Biochemist: The target is the copper resistance protein CopC from a Betaproteobacteria bacterium: MQVAAIALTPGIARAHAIVVAAQPAMNSTVLPGELEIRLDFNSRIDQKRSRLSLQRPDGGEVAVALAPGGASGVLAGRAQVAGEGRWKLRWQILSLDGHITRGEVSFSVSDGARAR

The starting binder is: DSYPYFAMYFEDGNLILEWSRAGVIRFTIPVADLYDVLADEDDGKYEFEGDENYIRLYYDPDDGVFRLYFRADGFVQELDFTKAELRALLAEAQ

In silico complex, binder last:
């Protein structure tokens, strides 16, 4: 698939801010340390009323401070991920049309890929 | 970094939702079942659990919306629709 998903989505679904790409990507592995976070959406969002958080492997939640930015279809931030294991990036997004969407992607944190 | 994509479209009498990163994750709702969900305005629901994915469309009385929830390993998304919006979605299936 070589075309951005937005072109095929029905108009009413585009009024919802649906994540079309995520960093960290679903089921990826990252090193412990500072994590760059980015979500791309099929439509524009109200960044001030949108939220990012991380769930640690132990179940604890950490809010992610959003990077200052424009009103485009991107939500970005940075966070420290120290514990190894499976983490979740969670979002609650308000579209400019007033729709709320929620979602998550899971990823892993492991120092084992760079243990040398 | 390679990012996944998301697409939603109608194919062969089904609403298709696709999300891909290393492969295609695919969710399917028959259009006939979408009409059935709308016909039961108080208790409308559709649910399918496959080997690797799960999708549910249901009315949430606490929030007063129809909620489309889809999940695969490592991925969840949930969208809210009013009744009018769900009707508009079905109109695009024609």

Structural biologist: All structures and binding effects here are computed predictions, not measurements.

Biochemist: Does binding rise after the binder edit Glu85Asp?

Structural biologist: Yes, predicted binding rises, making this the baseline. Both side chains touch target Ile12 and hydrogen-bond to His99. The shorter one may seat the binder better, since binder Asp80 gains a backbone hydrogen bond with target Ile100.

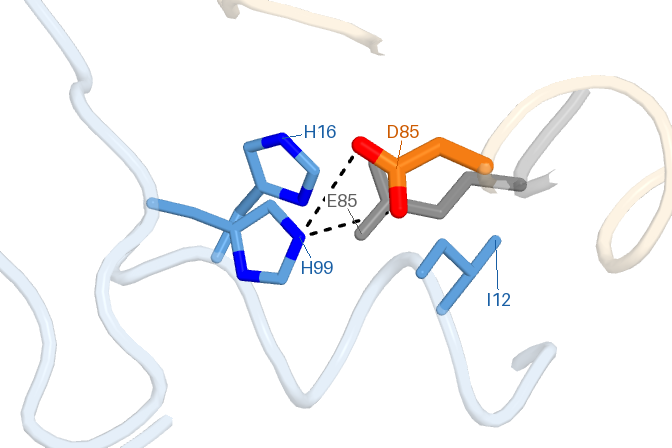
Glu85Asp, with the old side chain gray, the new orange, and target Ile12, His16 and His99 blue. Throughout, dashed lines are the polar contacts of just the one model drawn; some don't hold up in repeat predictions, and the text doesn't count them.

Biochemist: Rate Arg67Gly/Phe81Tyr as positive, negative or null for affinity.

Structural biologist: Strongly negative, the predictions say. Glycine removes a like charge near target Arg102, while tyrosine leaves target Ile12 for His99 and hydrogen-bonds to His16. The binder shifts, and its Met8 loses target Pro10 and Ala13. Glycine may loosen its strand, but neither edit is isolated.

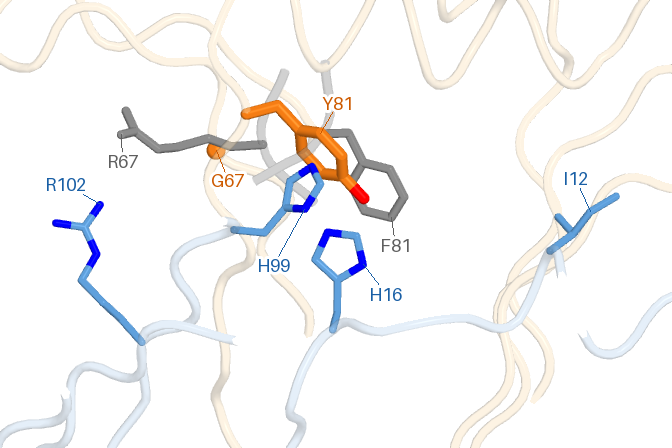
Arg67Gly/Phe81Tyr with target Ile12, His16, His99 and Arg102.

Biochemist: Does Tyr9Phe/Leu79Ile push affinity up or down?

Structural biologist: Far down, as modelled. Binder position 9 only grazes the target either way, and isoleucine keeps leucine's contacts with target His16, Ile18 and Thr101. Packing rearranges elsewhere, without clearly explaining the drop.

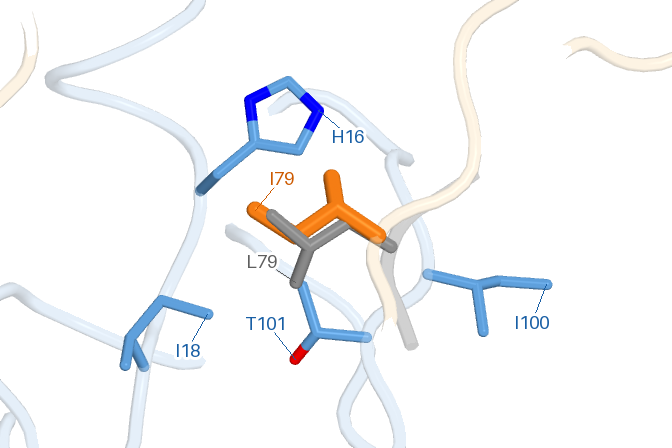
Leu79Ile with target His16, Ile18 and Thr101.

Biochemist: Does Gln77Tyr/Glu78Asp leave binding intact?

Structural biologist: No, it severely impairs predicted binding, and the mutant cannot be placed reliably. In the baseline's seventh strand, Gln77 hydrogen-bonds to target Val19's backbone and touches Trp91, while binder Glu78 forms a salt bridge with target Arg102. A bulky ring or a shortened acid could upset that arrangement.

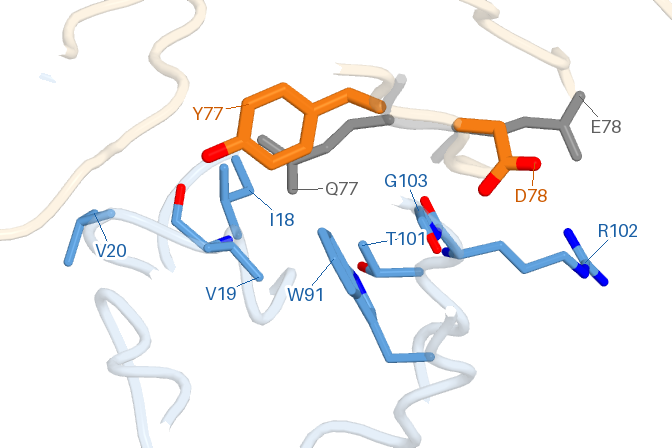
Gln77Tyr/Glu78Asp laid onto the baseline's pose, with target Val19, Trp91 and Arg102.

Biochemist: My colleague thinks Tyr9Phe/Gln77Arg binds more poorly than the baseline. Is that true?

Structural biologist: Yes, far more poorly in the predictions, again with no convincing placement. Since binder position 9 is peripheral, I suspect that long, charged arginine fits badly beside target Val19 and Trp91.

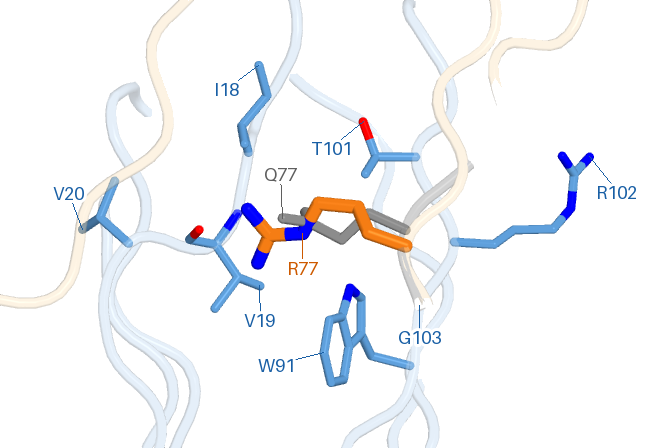
Gln77Arg laid onto the baseline's pose, with target Val19 and Trp91.

Biochemist: Does binding rise after Tyr9His/Asp85Asn?

Structural biologist: No, computed binding falls steeply. Histidine makes no lasting contact, and asparagine keeps the hydrogen bond to target His99 but loses Ile12. The missing charge could matter, as could a disturbance of the binder's first strand.

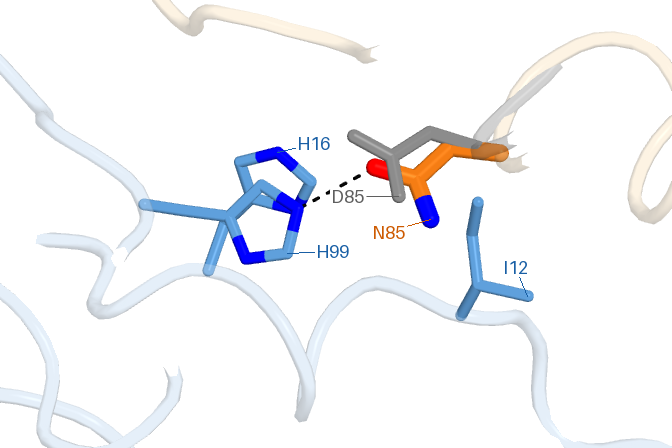
Asp85Asn with target Ile12, His16 and His99.

Biochemist: How would you rate Asp80Glu for affinity?

Structural biologist: Negative, by prediction. This strand residue keeps its backbone hydrogen bonds to target His16 and Ile100 and its salt bridge with Arg102, so the contacts don't explain the loss.

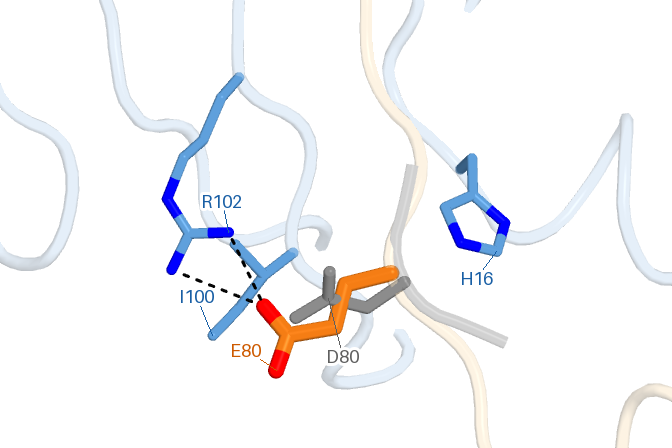
Asp80Glu with target His16, Ile100 and Arg102.

Biochemist: Which way does Glu92Trp push affinity?

Structural biologist: Sharply down, in the model. Glutamate, on the binder's second helix, touches target Pro10 and hydrogen-bonds to Gly11's backbone. Tryptophan lies against target Leu8 and Pro10 without that bond, and binder Asp73 loses its salt bridge to target Arg86. The added nonpolar contact apparently cannot compensate.

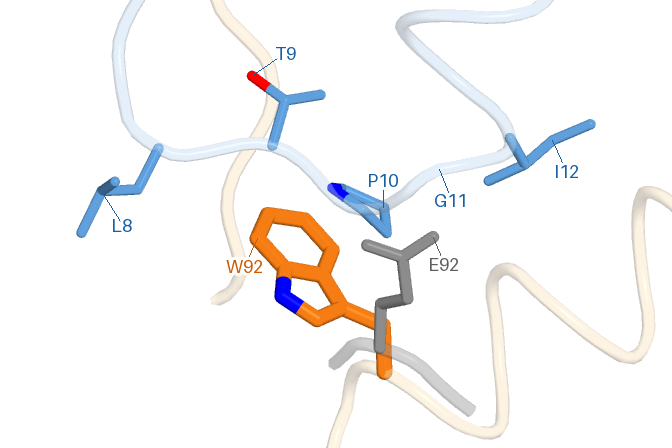
Glu92Trp with target Leu8, Pro10 and Gly11.

Biochemist: Does Gln77Glu/Glu92Gln leave binding intact?

Structural biologist: No, predicted binding suffers greatly. The binder docks differently, its Glu77 hydrogen-bonding to target His16 and its Gln92 to target Val19's backbone. Both edits preserve shape, so relocating the charge may be responsible.

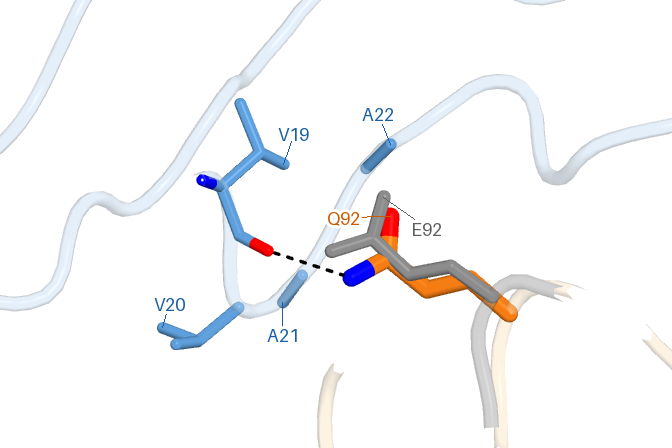
Glu92Gln with target Val19 through Ala22, the old binder laid onto the new pose.

Biochemist: My colleague expects Glu11Asp/Asp85Leu to bind more poorly than the baseline. Do you?

Structural biologist: Yes, the predictions agree. Binder position 11 stays off the interface, while leucine trades target Ile12 and His99 for His16. Its side chain cannot hydrogen-bond to His99, a plausible cost.

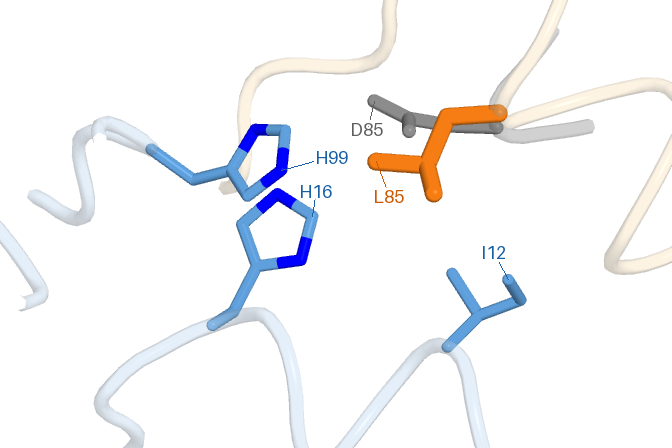
Asp85Leu with target Ile12, His16 and His99.

Biochemist: Does binding rise after Pro4Ile/Asp80Leu?

Structural biologist: Yes, modelled binding rises, and both edits join the baseline. Proline touches target Ala21; isoleucine, which has a backbone NH, hydrogen-bonds with target Val20's backbone and nestles against Val19 and Val20. Binder Ser2 also gains a backbone bond with target Ala22. Leucine gives up the salt bridge to target Arg102 but keeps its backbone bonds and rests on Ile100. Either edit could supply the gain.

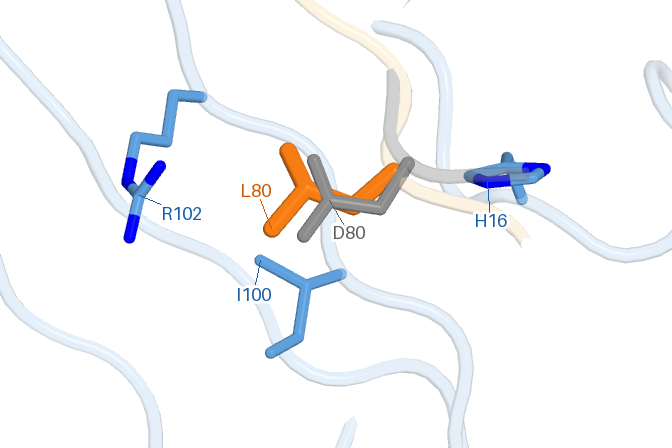
Asp80Leu with target His16, Ile100 and Arg102.

Biochemist: Rate Asp73Pro/Phe81Tyr for affinity.

Structural biologist: Positive, as computed, so this becomes the baseline. Proline retains the backbone hydrogen bond to target Asn27 and may stiffen its loop. The ring at binder position 81 moves from target Ile12 to His16. Tyrosine is thus acceptable in this setting, though its own contribution is unknown.

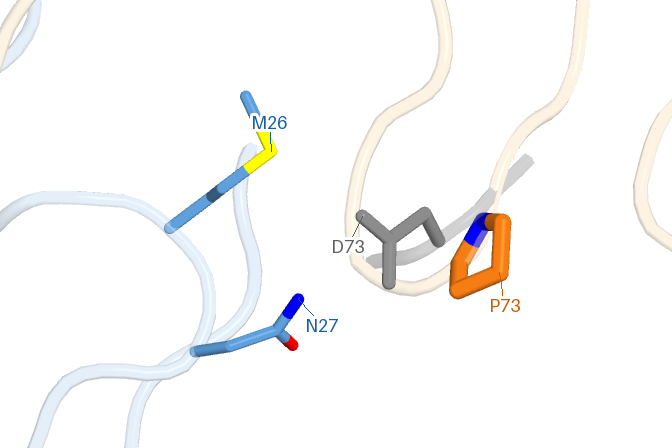
Asp73Pro with target Met26 and Asn27.

Biochemist: Does Ser2Asn/Gln77Leu push affinity up or down?

Structural biologist: Neither, the predictions suggest, so the baseline stays. Asparagine keeps the backbone bond with target Ala22. In this baseline, Gln77 simply leans on target Ile18 and Thr101, without its earlier hydrogen bond, and leucine does likewise.

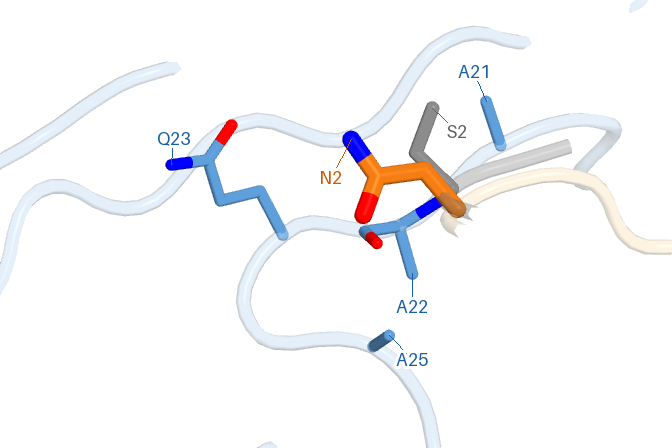
Ser2Asn with target Ala21, Ala22 and Gln23.

Biochemist: Does Ser2Asn/Glu49Asp leave binding intact?

Structural biologist: Yes, predicted binding is essentially untouched, and neither edit is kept. Asparagine adds some contact with target Ala22 while preserving the backbone bond, and neither acid at binder position 49 engages the target.

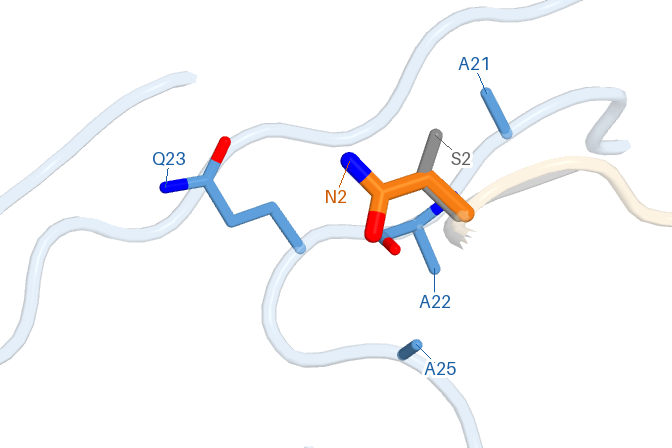
Ser2Asn with target Ala22, Gln23 and Ala25.

Biochemist: Does Asp1Glu/Ile4Arg bind more poorly than the baseline, as my colleague thinks?

Structural biologist: Yes, it is predicted to be much weaker. The binder's first residue hardly participates. Arginine still touches target Val20 but loses the backbone bond there, along with Val19 and Met26. Binder Tyr5 takes over that bond, and Ser2 lets go of target Ala22. Charge probably suits this nonpolar patch poorly.

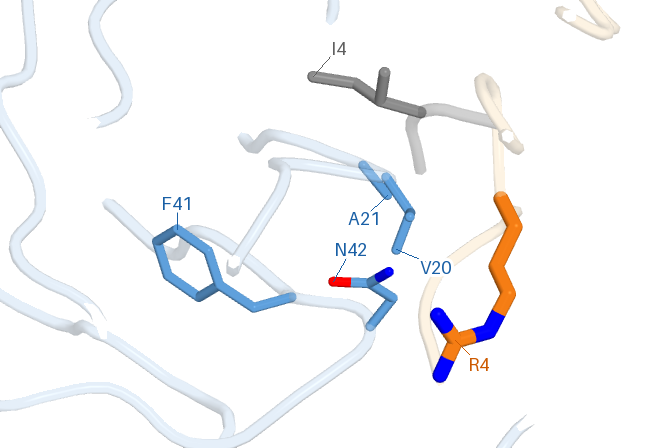
Ile4Arg with target Val20, Ala21, Phe41 and Asn42, the old binder laid onto the new pose.

Biochemist: Does binding rise after Val76Leu/Leu79Ile?

Structural biologist: No, computed binding falls sharply. Both strand positions keep their partners, and leucine adds target Gly103, but binder Ile4 loses its hold on target Val19 and Val20. Altered branching may change how the binder sits.

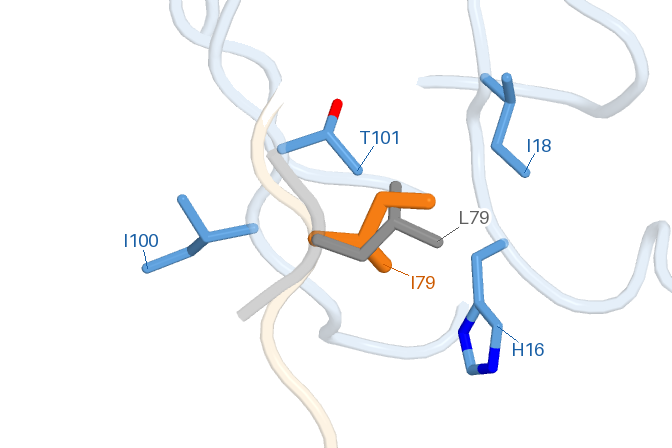
Leu79Ile with target His16, Ile18 and Thr101.

Biochemist: Is Phe10Tyr/Leu79Ile positive, negative or null for affinity?

Structural biologist: Strongly negative, by prediction. Tyrosine loses a faint contact with target Ile12, isoleucine loses target Thr101, and binder Ser2 and Ile4 lose contacts too. Every mutant containing Leu79Ile fares badly, which suggests that branching next to the backbone fits poorly here, although that edit never appears alone.

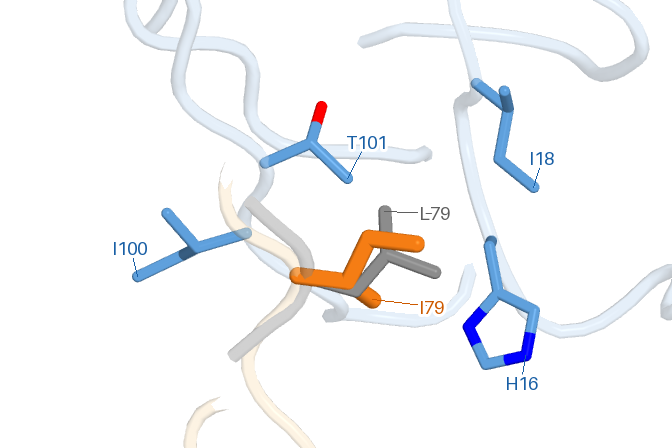
Leu79Ile with target His16, Ile18, Ile100 and Thr101.

Biochemist: Which design is best overall?

Structural biologist: Pro4Ile/Asp73Pro/Asp80Leu/Phe81Tyr/Glu85Asp, with a confidently modelled interface and far better predicted binding than the start: DSYIYFAMYFEDGNLILEWSRAGVIRFTIPVADLYDVLADEDDGKYEFEGDENYIRLYYDPDDGVFRLYFRAPGFVQELLYTKADLRALLAEAQ

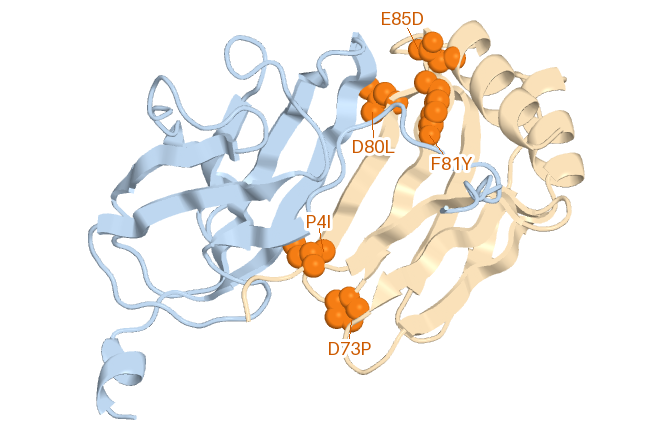
The final complex, with the target pale blue, the binder pale orange and changed side chains as orange spheres.

Biochemist: What does this target want from a binder?

Structural biologist: The predictions favor backbone pairing supported by nonpolar packing. Binder Gly74, Val76, Glu78 and Leu80 pair with target Ser106, Glu104, Arg102 and Ile100, while binder Ser2 and Ile4 pair with target Ala22 and Val20.

For side chains, they favor hydrophobic Ile4 and Phe75 against target Val19 and Met26, binder Phe6 and Leu79 against target Ile18, and a short acid at binder position 85 for target His99. On the binder, Pro73, Leu80 and Tyr81 belong to improving pairs, and position 77 accepts glutamine or, in the final setting, leucine.

They disfavor binder Trp92 and lengthening the acid at 80. Judging only from paired edits, I would also avoid arginine at 4, glycine at 67, charged or aromatic residues at 77, isoleucine at 79 and neutral residues at 85.